# Side-chain swaps in a minibinder for an SRPBCC protein

The target is an SRPBCC domain-containing protein from Actinomycetes, or possibly one domain of it.

Target sequence: MSSYEARLTITREGAGLTARLALPGRTAQDALGAFTEPESLRKWWPGELTADLRRGGAYRVHFAPLGQTMTGVVEAYVPDERLVFTWGWAHELELAGRYQVAVSVHDQPDGTVLELQHGPRPGAELTPREGEVEGHLEGWEYFLPRLALAV

Starting binder: SDAERVREIAAELREIAASGQFARNAFRLLRLVMELDEIAERRDAYARRSGGRRARRAPIVRLFRLGGDALRLVFDGDRLTVEPGPAEEIR

A model of the two together, with the target as the first chain:
């Protein structure tokens, strides 16, 4: 039993997923900062962030443990509220920009709630490769609890 | 040591990822490498508490599914076995 127990719920919907993470005692700034501030991000997601947080700016995370880079473009950024970036791996040009991650944070009286959606970009219809969505789900199941411990 | 053996398996998975064979599973592979690093750290911590000697434990079996591929990890005491697995679950 942990005094800092975060509650994570992830549901899969077709080619996408929605995760909700309760962060007791944290602010929206704390929660979104975990995706926007390099020092905060590396505490839970073992990567080096390079980001230009404006529509059209780069959003890249290099994961040294894997030798791979997640490469995206910022579609929306509202400080302390919302970040949307496209999701692709630098070695897979055919998938660049077809998926996106949307992170929204909502202050509550005793903390904040982080909502993450990872799936096809709005209006897009795509057929996931075998195991692809499962891989997204399994990744967030592992890393989002680490985010909750790190903020 | 157990921890070194687990870290060697993580290095093997990293080489597989770098080859591009499982490119569509990069996020899943990142999780697996990190999870193995955590297992290695737990083994180091246990060794420190027990003065370097490990009590024998029941084998740990992990099946990793990587899209159309599967890896079977068996961790028995201070030995870890990595096998190419079938698509079926552990029997």
């Amino acid at each position: 039993m942990s005094s800092y127990e975060a509650r994570l719920t992830i549901t899969r919907e077709g080619a996408g997923l929605t995760a909700r993470l309760a962060l007791p005692g944290r602010t929206a700034q704390d929660a979104l900062g975990a995706f926007t501030e390099p020092e905060s991000l590396r505490k839970w997601w073992p990567g080096e962030l390079t980001a230009d947080l404006r529509r059209g700016g780069a959003y890249r995370v290099h994961f040294a443990p894997l030798g791979q880079t997640m490469t995206g473009v910022v579609e929306a950024y509202v400080p302390d509220e919302r970040l949307v970036f496209t999701w692709g791996w630098a070695h897979e040009l055919e998938l660049a920009g077809r998926y996106q991650v949307a992170v929204s944070v909502h202050d509550q009286p005793d903390g904040t709630v982080l909502e993450l959606q990872h799936g096809p970009r709005p209006g897009a219809e795509l057929t996931p490769r075998e195991g692809e969505v499962e891989g997204h789900l399994e990744g967030w199941e592992y890393f989002l609890p680490r985010l909750a411990l790190a903020v | 040591s157990d921890a070194e053996r687990v870290r060697e398996i993580a290095a093997e998975l990293r080489e597989i990822a770098a080859s591009g064979q499982f490119a569509r599973n990069a996020f899943r592979l990142l999780r697996l490498v990190m999870e193995l690093d955590e297992i290695a750290e737990r083994r180091d911590a246990y060794a420190r508490r027990s003065g370097g000697r490990r009590a024998r434990r029941a084998p740990i079996v992990r099946l990793f599914r990587l899209g159309g591929d599967a890896l079977r990890l068996v961790f028995d005491g201070d030995r870890l076995t990595v096998e190419p697995g079938p698509a079926e679950e552990i029997r």

All structures and binding outcomes here are computer predictions, not measurements.

## Step 1: D37R/G68V

Q: Binder Asp37 (helix 2) and Gly68 (a loop) make no steady target contact. Would D37R/G68V change predicted binding relative to the starting sequence?

A: Yes, it strengthens. Arg37 only grazes target Pro65 and Val68 has no steady partner, so the contacts leave the gain unexplained. This variant becomes the parent sequence.

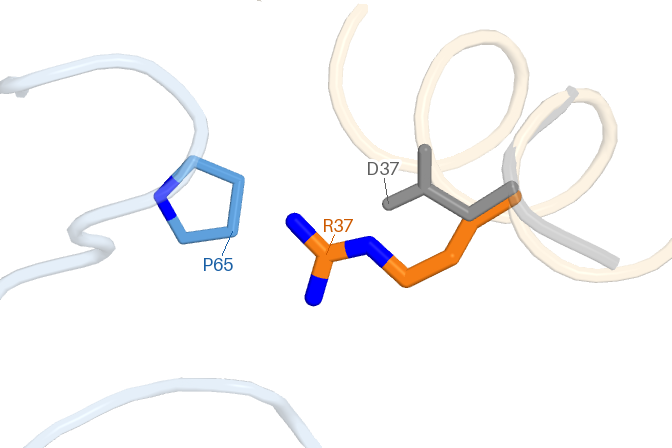
D37R near target Pro65, with the old side chain gray, the new orange and target residues blue. In every panel, a dashed line is a polar contact in that particular model; the description keeps to bonds found in a majority of the models.

## Step 2: R28H/L30V

Q: In helix 2, binder Arg28 forms a salt bridge with target Glu138 and hydrogen-bonds to Gly131's backbone. Binder Leu30 nestles against target Pro46, Phe63, Pro65, Leu66 and Phe143. Is R28H/L30V a predicted downgrade from the parent sequence?

A: Yes, a large one, with no reliable pose. Both side chains shorten, so either could be responsible.

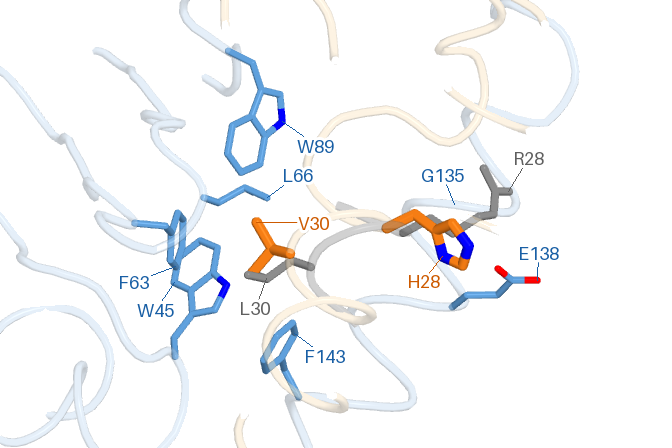
R28H/L30V with target Phe63, Leu66, Glu138 and Phe143.

## Step 3: A26E/M34L/E38L

Q: Along helix 2, binder Ala26 touches target Trp89, binder Met34 meets target Pro46, Pro65, Tyr142 and Phe143, and binder Glu38 bonds with target Tyr142 and Arg146. Is predicted binding lower or higher after A26E/M34L/E38L?

A: Far lower, and no dependable complex emerges. Placing a charge against tryptophan or losing the Arg146 salt bridge could hurt, but no swap is isolated.

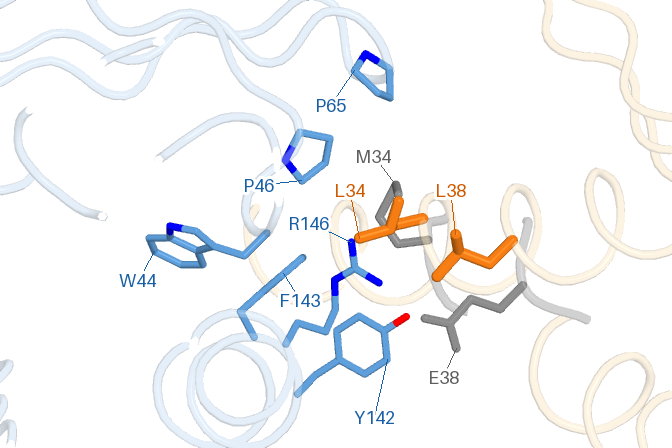
M34L/E38L with target Pro46, Pro65, Tyr142 and Arg146.

## Step 4: L30A

Q: Binder Leu30 sits in the target's hydrophobic patch around Phe63, Leu66 and Phe143. True or false: L30A and the parent sequence have about equal predicted binding?

A: False; the variant is far worse and cannot be placed confidently. Alanine probably leaves the patch unfilled, which could also explain the result with valine.

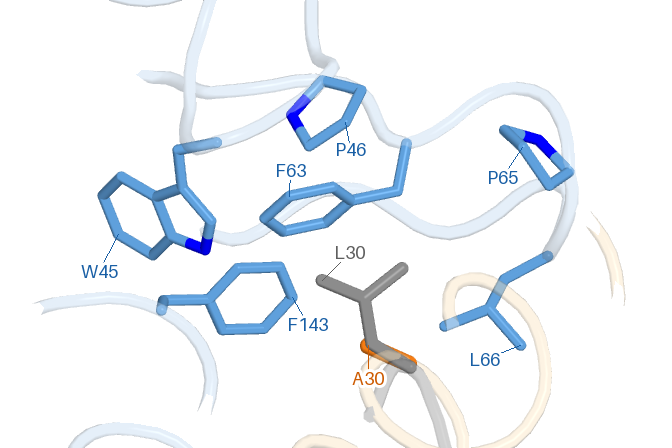
L30A with target Phe63, Leu66 and Phe143.

## Step 5: R24N

Q: Binder Arg24, in the loop before helix 2, rests against target Arg129. Would R24N alter predicted binding?

A: No, essentially not. Asn24 hydrogen-bonds to target Arg129 and Glu130's backbone, perhaps merely replacing bonds to water. The parent sequence stays.

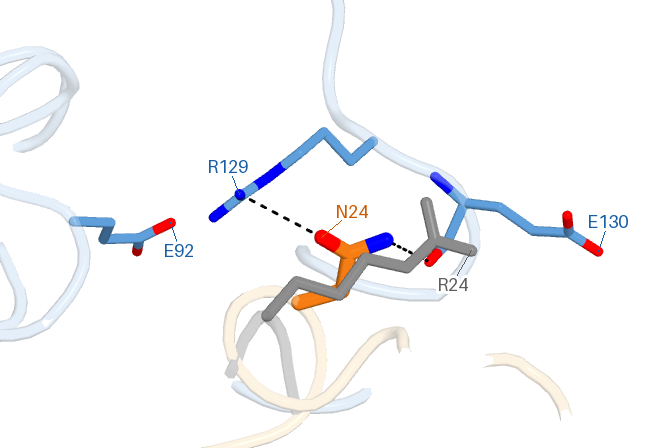
R24N with target Glu92, Arg129 and Glu130.

## Step 6: R28N/F75D

Q: Binder Arg28 pairs with target Glu138, and binder Phe75, on strand 2, touches target Leu66. Should R28N/F75D count as a predicted downgrade?

A: Yes. Asn28 hydrogen-bonds to target Glu138 but lacks the salt bridge and the Gly131 bond, while Asp75 has no steady contact. Either swap might contribute.

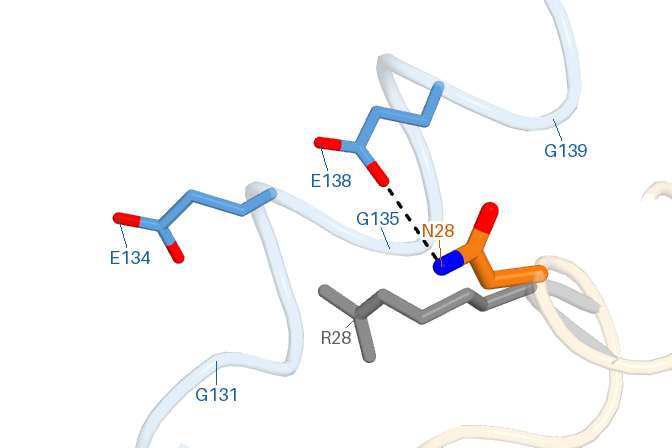
R28N with target Gly131, Gly135 and Glu138.

## Step 7: R31A/M34S/F75V

Q: Binder Arg31, in helix 2, engages target Glu138, Glu141 and Tyr142. Binder Met34 spans target Pro46, Pro65, Tyr142 and Phe143, and binder Phe75 meets target Leu66. Does R31A/M34S/F75V lower or raise predicted binding?

A: Neither appreciably, so the parent sequence stays. Ala31 and Ser34 still touch target Tyr142, and Ser34 retains Phe143, while Val75 loses contact. These large side chains seem dispensable, although opposing effects could cancel.

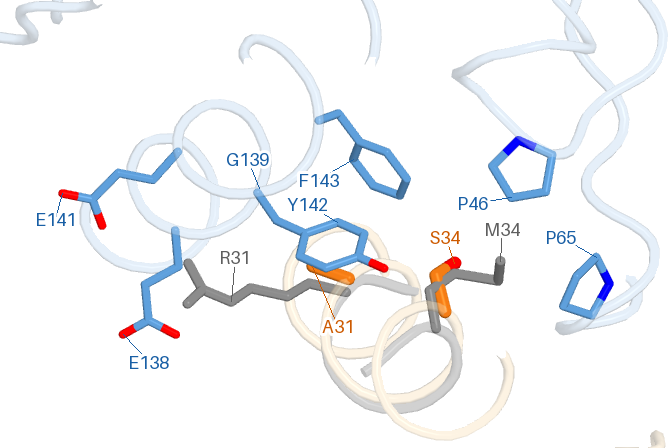
R31A/M34S with target Glu138, Glu141, Tyr142 and Phe143.

## Step 8: R28N

Q: Binder Arg28 lies over target Gly135, reaching Gly131 and Glu138. True or false: R28N alone is predicted to bind about as well as the parent sequence?

A: False; it is worse. Asn28 hydrogen-bonds to target Glu138, and binder Arg31 shifts its salt bridge there from Glu141. Arginine's reach and charge probably matter at 28, and this swap could account for step 6.

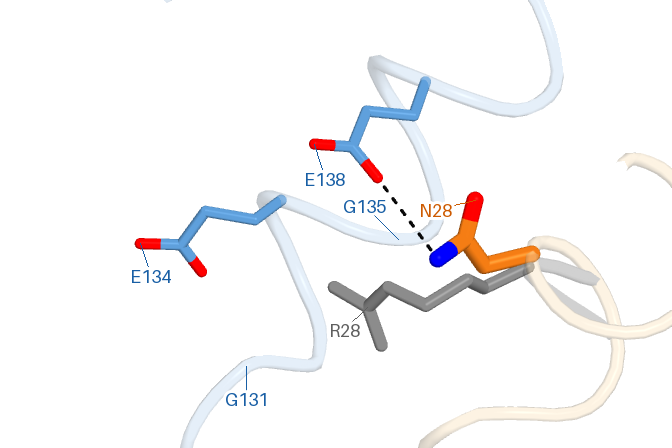
R28N with target Gly131, Glu134, Gly135 and Glu138.

## Step 9: A26H

Q: Binder Ala26 sets its methyl group against target Trp89. Would A26H bind any differently in the prediction?

A: Yes, more weakly, although His26 touches target Gln68 and His91 as well as Trp89. A larger, polar side chain may crowd this spot, as glutamate may have in step 3.

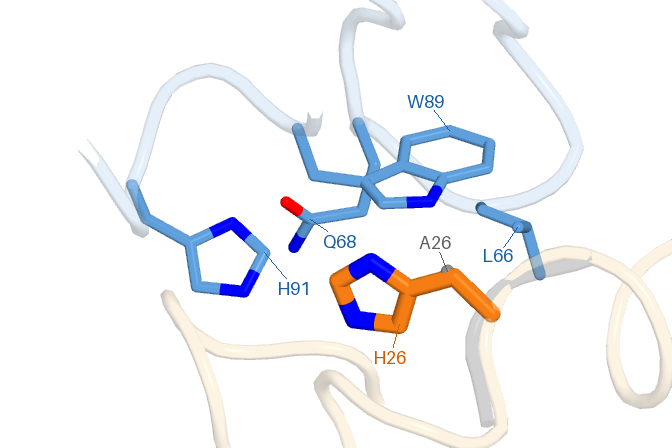
A26H with target Gln68, Trp89 and His91.

## Step 10: R24E/F27I

Q: Binder Arg24 borders target Arg129. Binder Phe27, in helix 2, is surrounded by target Trp45, Trp87, His136, Gly139, Trp140 and Phe143. Is R24E/F27I expected to be a downgrade?

A: Yes, a steep one, with no trustworthy pose. Isoleucine probably fits this aromatic pocket poorly, but Glu24 cannot be cleared of blame.

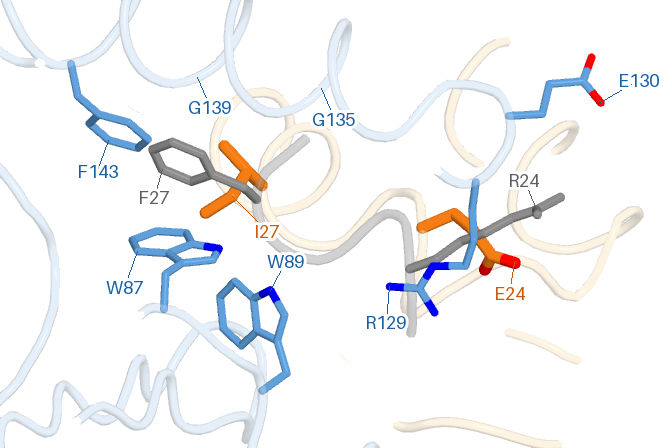
R24E/F27I with target Trp87, Arg129 and Phe143.

## Step 11: D69T

Q: Binder Asp69, on strand 2, has no lasting target contact. Is computed binding lower or higher after D69T?

A: Higher. Thr69 leans on target Leu66 and hydrogen-bonds to its backbone, so a hydroxyl paired with a methyl seems to suit this loop. Binder Arg24 now also brings its charge near target Arg129. The variant becomes the parent sequence.

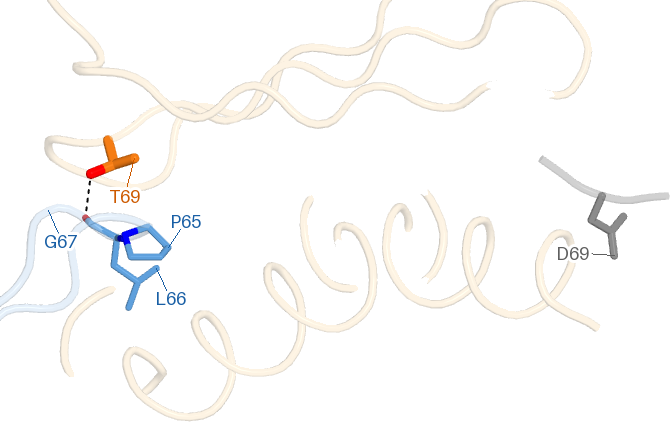
D69T with target Pro65, Leu66 and Gly67, the old binder overlaid on the new pose.

## Step 12: F27N/L30G/V68S

Q: Binder Phe27 fills the target's aromatic pocket, binder Leu30 meets target Phe63, Leu66 and Phe143, and binder Val68 brushes target Gly67 and Gln68. True or false: F27N/L30G/V68S roughly matches the parent sequence in predicted binding?

A: False; it is far worse, without a credible pose. Given step 4, losing Leu30 could suffice, so the other swaps cannot be judged.

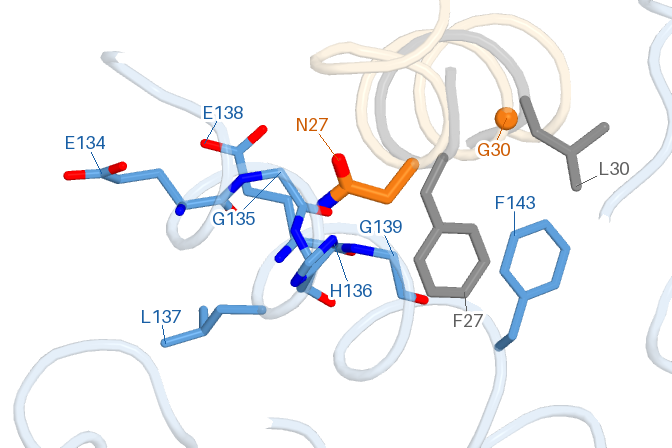
F27N/L30G overlaid on the earlier design's pose, with target His136, Gly139 and Phe143.

## Step 13: R24A

Q: Binder Arg24 touches target Arg129 and Glu132 and hydrogen-bonds to Glu130's backbone. Would R24A change modelled binding?

A: Yes, it strengthens. Ala24 gives up the hydrogen bond but still touches target Arg129 and Glu132. Relief of charge repulsion may explain the gain; asparagine made no difference in step 5, but the like-charge contact was not evident in that parent sequence. R24A carries forward.

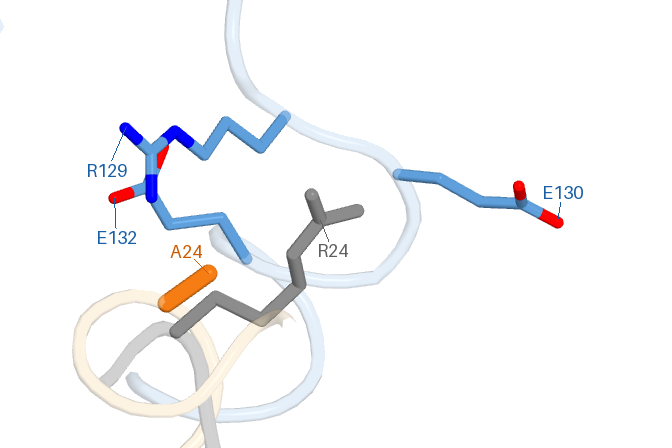
R24A with target Arg129, Glu130 and Glu132.

## Step 14: N25Q

Q: Binder Asn25, just before helix 2, has no steady target partner. Is N25Q a predicted downgrade?

A: No, essentially a lateral move. Gln25 reaches target Gly131 while binder Arg28 loses its bond there, possibly an even trade. The parent sequence stays.

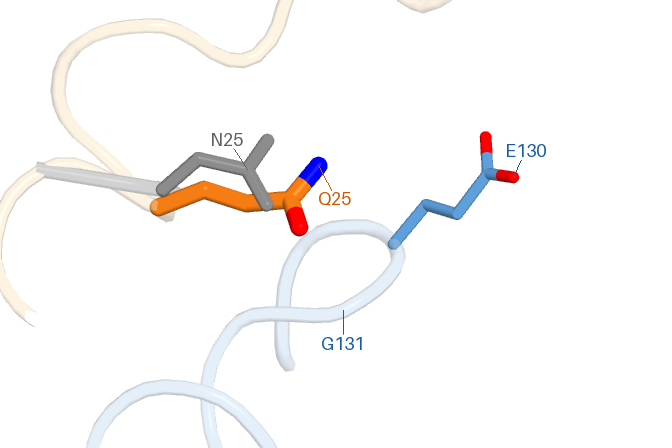
N25Q with target Glu130 and Gly131.

## Step 15: M34T/S50R/P84S

Q: Binder Met34 contacts target Pro46, Pro65, Tyr142 and Phe143. Binder Ser50, farther along helix 2, makes no steady contact, and binder Pro84, on strand 3, touches target Pro65. Does M34T/S50R/P84S lower or raise predicted binding?

A: It raises it. Thr34 keeps target Tyr142 and Phe143, Arg50 has no steady partner, and Ser84 hydrogen-bonds to target Pro65's backbone. That bond may help, but no swap can be credited alone. All three enter the parent sequence.

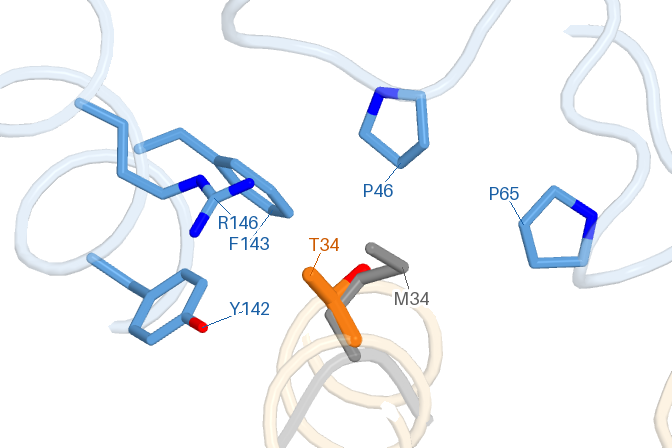
M34T with target Pro46, Pro65, Tyr142 and Phe143.

## Step 16: A24M/E38D

Q: Binder Ala24 touches target Arg129 and Glu132, while binder Glu38 bonds with target Tyr142 and Arg146. True or false: A24M/E38D and the parent sequence have about equal predicted binding?

A: True. Met24 adds contact with target Gly131, and Asp38 keeps both polar bonds, suggesting that either acid serves. The parent sequence stays.

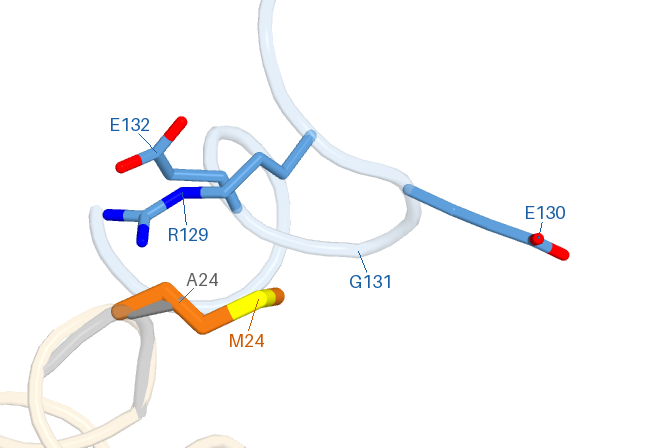
A24M with target Arg129, Gly131 and Glu132.

## What the predictions favor

The best design comes from step 15 and carries R24A/M34T/D37R/S50R/G68V/D69T/P84S. It is predicted to bind far better than the start, with a confidently modelled interface.

Final binder: SDAERVREIAAELREIAASGQFAANAFRLLRLVTELREIAERRDAYARRRGGRRARRAPIVRLFRLGVTALRLVFDGDRLTVESGPAEEIR

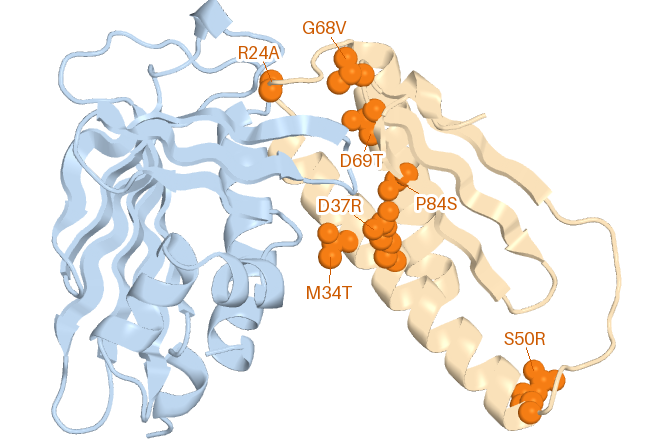
The final complex, target pale blue and binder pale orange, with side chains that differ from the start as orange spheres.

The predictions favor a hydrophobic center on binder helix 2. Leu30 covers target Phe63, Leu66 and Phe143, and Phe27 occupies the aromatic pocket, though it is never swapped alone. Beside them, small Ala26 suits target Trp89.

Around this center, they favor arginine at binder position 28 for target Glu138, and apparently an acid at 38 for target Tyr142 and Arg146. An uncharged residue such as alanine suits binder position 24, beside target Arg129. Binder Thr69 and, less certainly, Ser84 supply hydrogen bonds to the target backbone at Leu66 and Pro65. Binder positions 31 and 34 appear to tolerate smaller side chains.

The changes to avoid, on these predictions, are shrinking binder Leu30, replacing the charge of Arg28, enlarging Ala26 and, probably, giving up the ring of Phe27.